# Tuning a minibinder against CheW

The target, the purine-binding chemotaxis protein CheW from Bacillaceae: MSTNSRMIIFKIANEEYAIDINQVQSIERMQPVTAMPNTSAALIGVTNIRGKVMPLFDLRIILSALPKENNDDTRIILVEFQGKSMGIVVDEANEVLEISHDNIQKPSFTVESDTFIKGVATLEKRLLILIDIEKLITNENVKGDMEHLQSFINEELPSN

The starting design, a 63-residue minibinder: SLYDFFEEYQDKVDNADEDEVEEIFEEFEEELKEKFGLSIEDLKKYGMRVYYNPKKKKIIFIL

The site lies along the edge of a sheet in the target, around Q25 to E28. Nearby are the target's nonpolar I8, I21 and V96, its polar N22 and N94, and its charged R29 and R50. The binder lays strand 2 against this edge, with strand 1 and helix 1 also making contact.

All structures and binding changes here come from computation, not from lab measurement. Every mutation is in the binder, and each mutant is built on and compared with the baseline, the best design so far.

## The strands and the start of helix 1

R49V alters a strand 1 arginine that only grazes target N94. Is predicted binding stronger or weaker? Much weaker. The model can no longer place the binder with confidence. So faint a contact does not explain the drop, though a short nonpolar side chain may suit this spot poorly.

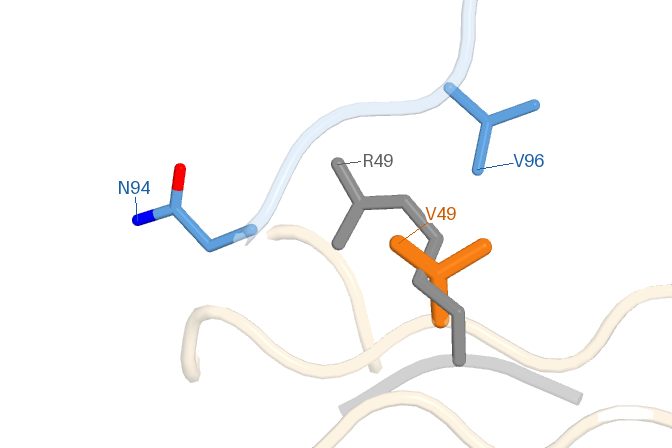
R49V beside target N94 and V96, with the old side chain gray, the new one orange and target residues blue. In every panel, a dashed line is a polar contact in that particular model; the discussion ignores those that don't recur across predictions.

Y3K replaces a helix 1 tyrosine resting against target R29, while I60V shortens a strand 2 residue touching target I21. What happens to predicted binding? It likely goes down, and the binder's placement becomes uncertain. Lysine could be repelled by R29, but the effects of the two mutations cannot be separated.

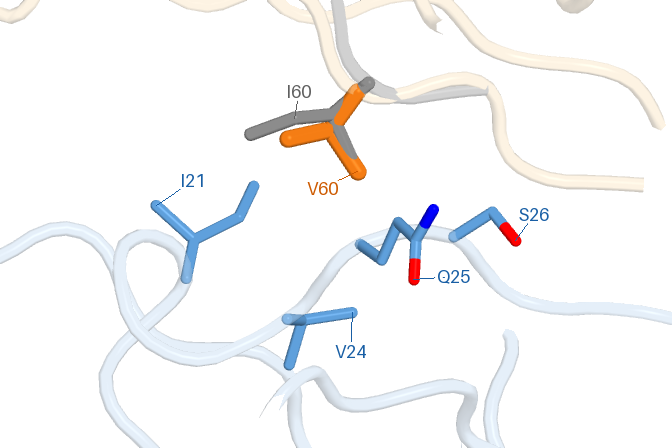
I60V with target I21, V24, Q25 and S26.

I59Y enlarges a strand 2 residue that brushes target Q25. It comes with L63M at the C-terminus, where the backbone hydrogen-bonds to target I27 and R75. Is this mutant predicted to bind worse than the baseline? Yes, worse. Y59 finds no lasting partner, and both M63 and binder F61 lose their backbone bonds to I27. Helix 1 gains salt bridges, but these apparently cannot make up for the disturbed strand pairing.

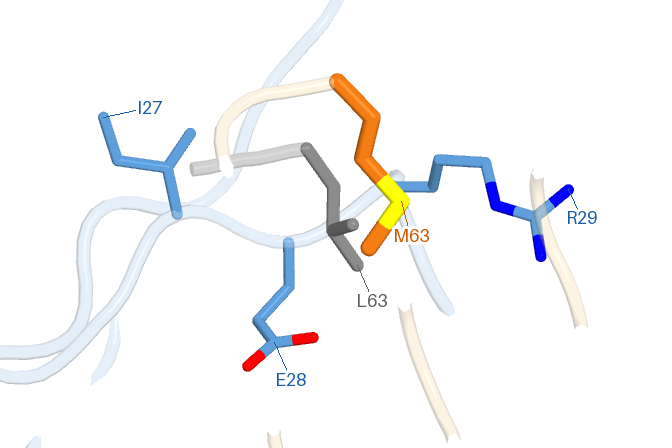
L63M with target I27, E28 and R29.

## Helix 1 and target R50

Q10L removes a glutamine that hydrogen-bonds to target E28 and R50 and also lies against R50. Does it outperform the baseline in predicted binding? Yes, and Q10L joins the baseline. L10 keeps the contact with R50, and binder E7 gains a salt bridge to that arginine. Leucine probably suits the hydrocarbon part of R50 while leaving its charged tip available to E7.

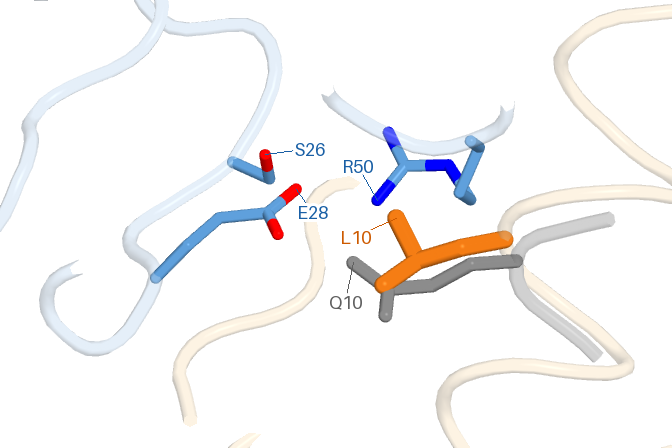
Q10L with target S26, E28 and R50.

L10I swaps that leucine, lying against target R50, for its isomer. Can this be regarded as beneficial? No, it is predicted to be detrimental. I10 still touches R50, so the contacts give no clear reason. Isoleucine branches closer to the backbone, which may fit the helix or the arginine less well.

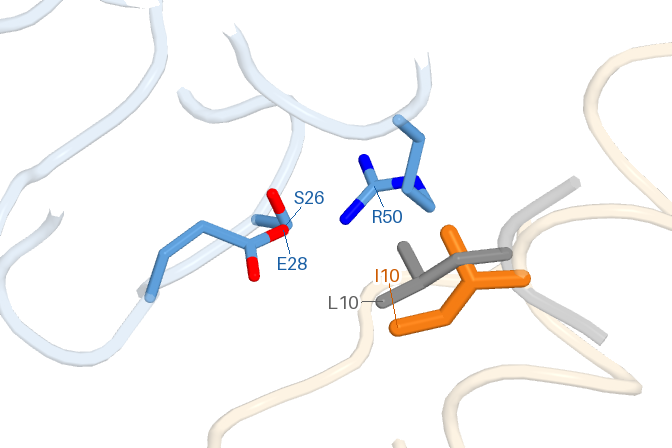
L10I with target S26, E28 and R50.

E7I and D14K replace two acids that form salt bridges with target R50; E7 also sits near the like charge of target E28. Stronger or weaker? Weaker, by the prediction. I7 leans on R50, K14 just reaches target K52, and binder D11 picks up a salt bridge to R50. Removing both acids and adding a positive charge probably suits this basic patch poorly.

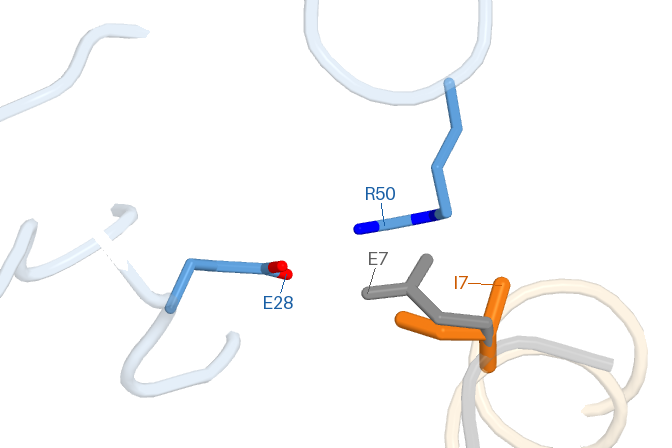
E7I with target E28 and R50.

## Strand 2 and its helix 1 partners

Y3Q takes the ring away from target R29, and I60L reshapes the side chain against target I21. What happens to predicted binding? It falls sharply. Q3 hardly reaches R29, and binder E7 loses its salt bridge to target R50. L60 spreads across target I21, V24, Q25 and S26, so touching more residues is no guarantee of improvement. Either mutation could be responsible.

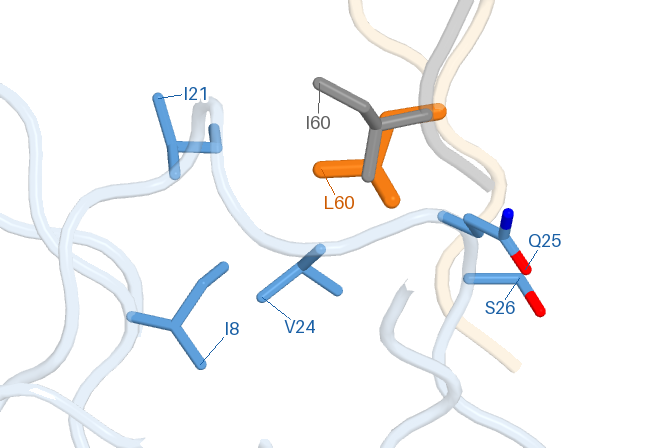
I60L with target I8, I21, V24, Q25 and S26.

I60G and I62V trim two strand 2 residues, the first touching target I21 and the second target I8 and I27. Is the mutant predicted to bind worse? Yes, far worse, with no reliable placement on the target. Together the mutations probably strip too much nonpolar surface, and glycine may also loosen the strand.

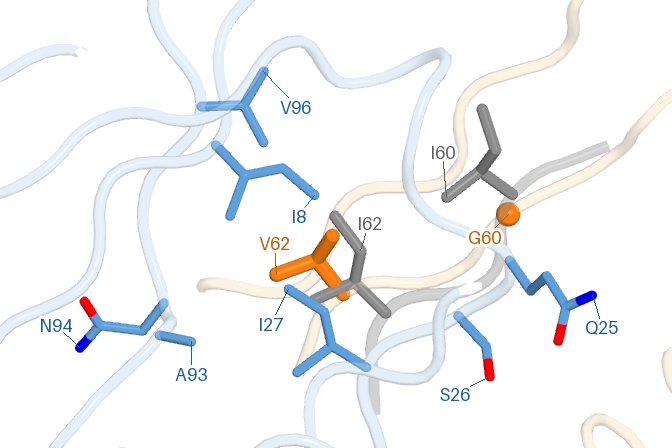
I60G and I62V laid onto the earlier design's pose, with target I8, Q25, S26, I27, A93, N94 and V96.

L10A shrinks the leucine against target R50, and F61Y adds a hydroxyl to a residue whose backbone pairs with target I27. Does this outperform the baseline? No, it is predicted to underperform. Both contacts persist. Alanine may cover R50 less well, but the new hydroxyl could also carry a cost.

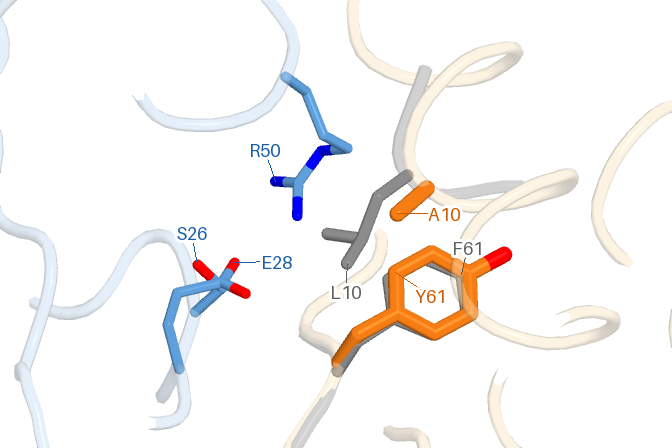
L10A and F61Y with target S26, E28 and R50.

## The ends of the hairpin

In the current baseline, R49 hydrogen-bonds to the backbone of target N94, and the L63 backbone bonds to target I27 and R29. Can R49K with L63M be regarded as beneficial? No, the pair is predicted to be inconsequential, and the baseline stands. K49 keeps the N94 bond, as a long hydrogen-bond donor plausibly would. M63 keeps the I27 pairing and rests against target E28 instead of bonding to R29.

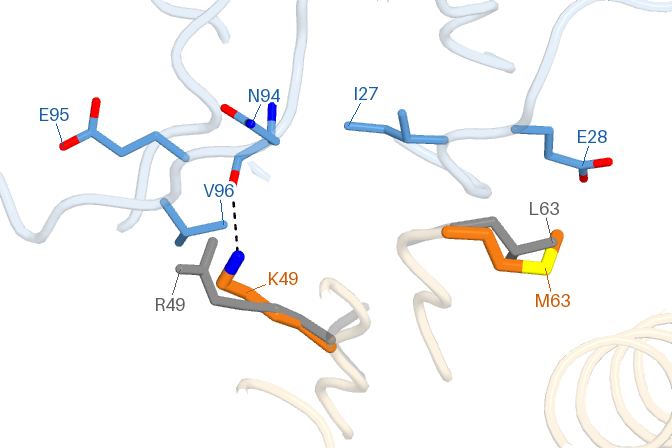
R49K and L63M with target I27, E28, N94, E95 and V96.

D14A removes a salt bridge to target R50, and K56F puts a ring on the hairpin loop, where lysine touches target N22. Stronger or weaker? Much weaker in the model. A14 loses touch with the target, F56 stays against N22, and binder D11 forms a bridge to R50. That substitute bridge may be inadequate, or the ring may be a poor match for a polar neighbour.

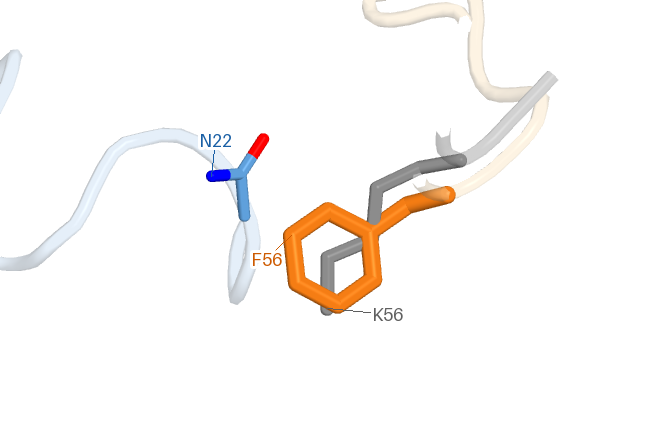
K56F with target N22.

R49N shortens the side chain that bonds to target N94, and L63I alters the residue whose backbone bonds to target I27 and R29. What happens to predicted binding? It likely goes down. N49 loses the N94 bond and only skims target V96, while binder Y51 loses its own V96 contact. I63 stays paired with I27 and leans on R29. Asparagine may be too short, although L63I could share the blame.

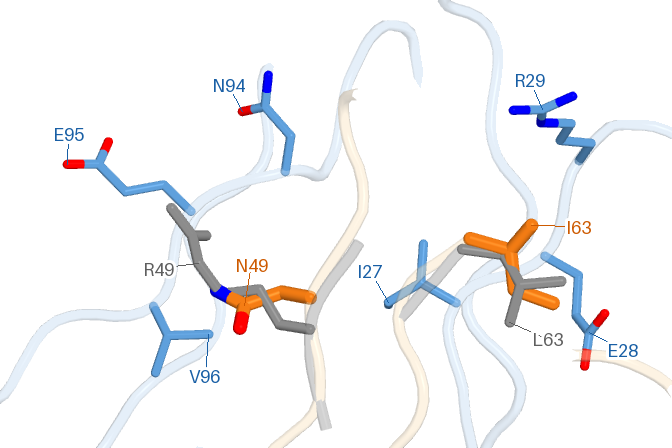
R49N and L63I with target I27, E28, R29, N94, E95 and V96.

## Around target I21, E28 and R50

E7Q neutralizes the acid that bridges to target R50 but lies near target E28. Y51I replaces a strand 1 ring resting on target R6, I21 and V96. Is this mutant predicted to bind worse? No, better, and both mutations enter the baseline. Q7 hydrogen-bonds to E28 and R50, plausibly because an amide can serve both without charge repulsion. I51 touches R6 and I21, and its branched shape suits a strand. Neither mutation can take sole credit.

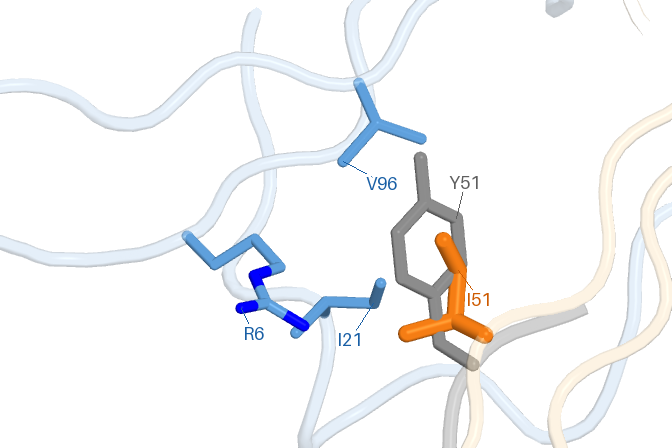
Y51I with target R6, I21 and V96.

I60S puts a small polar residue against target I21. L63V shortens the terminal residue, which touches target E28 and bonds through its backbone to target I27 and R29. Does the mutant outperform the baseline? No, it is predicted to underperform badly. S60 still touches I21, and V63 keeps I27 and E28 while its R29 bond moves to target R75. With contacts so similar the cause is unclear, but serine is probably a poor partner for nonpolar I21.

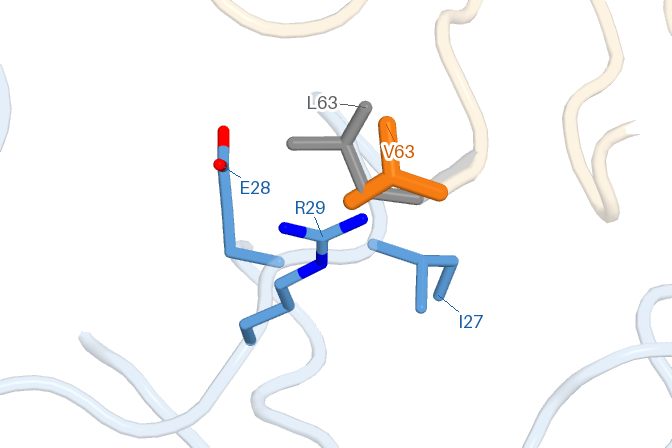
L63V with target I27, E28 and R29.

I51V trims the residue against target R6 and I21, and K56Q removes the charge beside target N22. Can these be regarded as beneficial? No, predicted binding is about equal, so neither is kept. V51 and Q56 retain the same partners, suggesting room for a smaller nonpolar residue at 51 and a neutral polar one at 56.

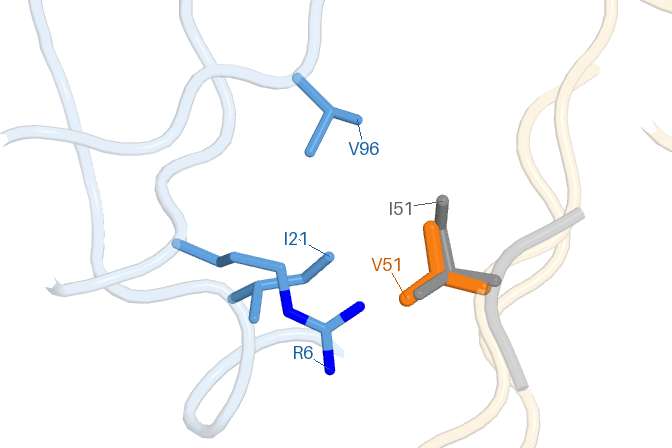
I51V with target R6, I21 and V96.

Y3F removes the hydroxyl from a tyrosine that lies against target R29 and now hydrogen-bonds to target Q31. K58E reverses the charge of a strand 2 lysine that bonds to the backbone of target N22 and V24. Stronger or weaker? The prediction is much weaker. F3 keeps R29 but loses Q31, and E58 only grazes V24. Binder Q7 also loses its hydrogen bonds, and binder L63 its contact with target E28. Glutamate cannot donate to backbone carbonyls as lysine does, which may explain part of the loss.

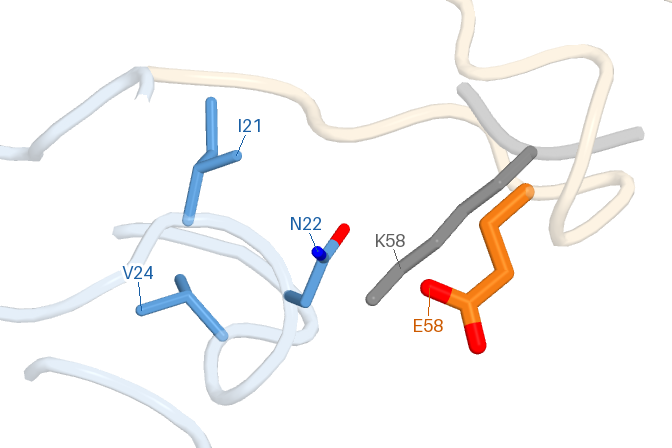
K58E with target I21, N22 and V24.

R49Q neutralizes the residue bonded to the backbone of target N94, and I60V trims the one against target I21. What happens to predicted binding? It likely goes up, and both mutations are carried forward. Q49 and V60 keep those contacts, while binder L63 loses its bond to target R29, so the contacts do not explain the gain. Glutamine seems long enough to reach N94, and valine remains nonpolar and suited to a strand. I60V fared poorly alongside Y3K, which shows how little a double mutant says about either half.

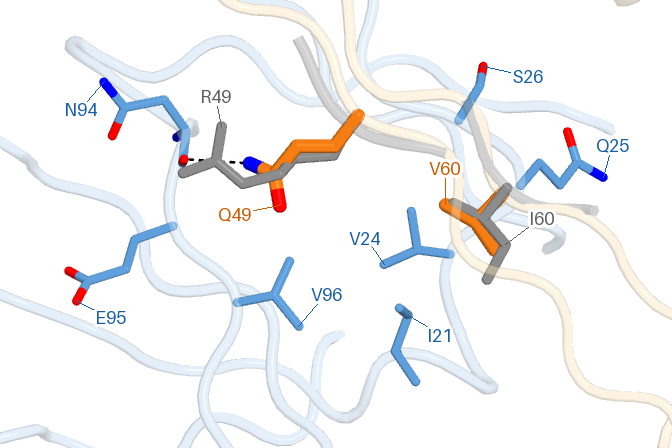
R49Q and I60V with target I21, V24, Q25, S26, N94, E95 and V96.

I51K introduces a charge where isoleucine now touches target R6, I21 and V96. Is it predicted to bind worse than the baseline? Yes, worse. K51 keeps I21 and V96 but loses R6, and binder I62 gains contact with target I8. A positive charge is probably unwelcome between an arginine and nonpolar side chains.

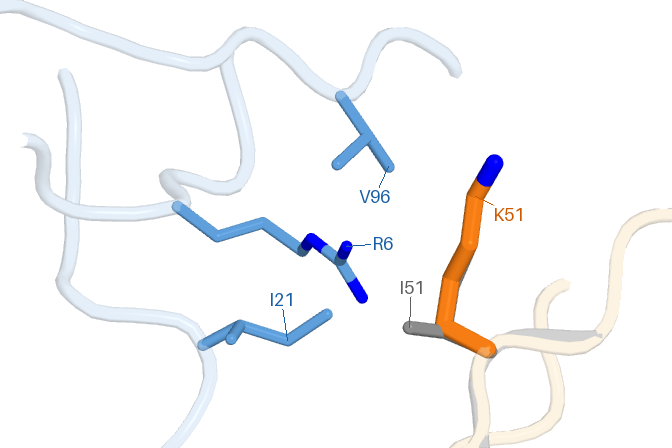
I51K with target R6, I21 and V96.

## Helix 2

E30K and K33Y alter two helix 2 residues that have no consistent contact with the target. Does this mutant outperform the baseline? No, they are predicted to perform alike, and the baseline stays. The new side chains make no lasting contact either, which probably explains the lack of effect.

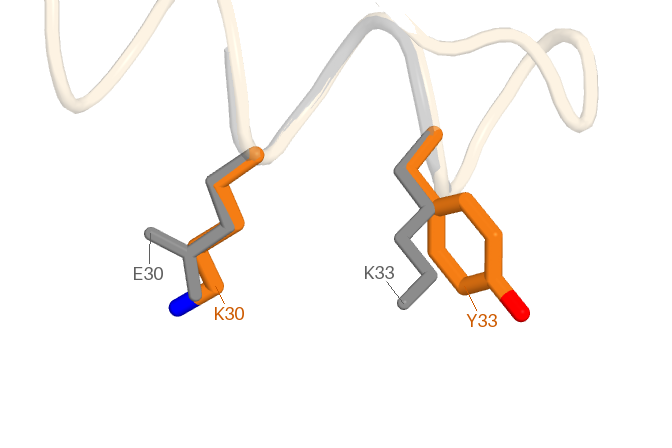
E30K and K33Y, with no target residue close enough to be drawn.

## What CheW asks of a binder

The best design carries E7Q, Q10L, R49Q, Y51I and I60V. It is predicted to bind far better than the start, with a confidently modelled interface.

Its sequence: SLYDFFQEYLDKVDNADEDEVEEIFEEFEEELKEKFGLSIEDLKKYGMQVIYNPKKKKIVFIL

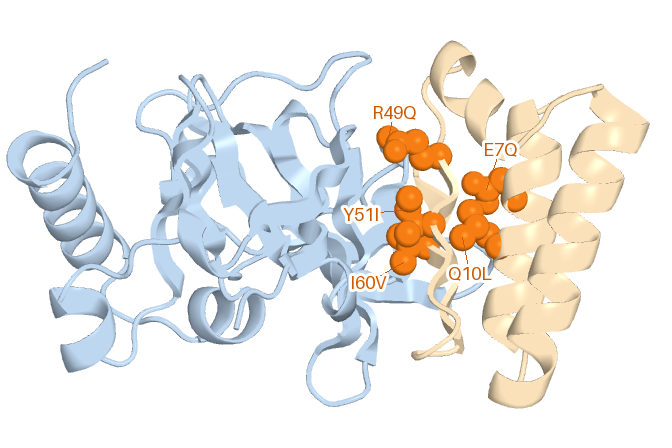
The final complex, with the target pale blue, the binder pale orange and side chains that differ from the start as orange spheres.

The predictions favor a strand whose backbone pairs with target I27 at binder positions 61 and 63. They favor compact nonpolar side chains beside it: valine or isoleucine at 60 against target I21, isoleucine at 62 against target I27, and isoleucine or valine at 51 against target R6 and I21. Around this core, they favor long hydrogen-bond donors for the target's backbone, with glutamine at 49 reaching N94 and lysine at 58 reaching I21, N22 and V24.

On helix 1, the favored set is glutamine at 7, leucine at 10 and aspartate at 14 around target R50, with tyrosine at 3 against target R29.

Single mutants argue against valine at 49, isoleucine at 10 and lysine at 51. Double mutants suggest, less firmly, avoiding glycine or serine at 60, an acid at 58, a ring at 56 or 59, and the loss of Y3 or D14.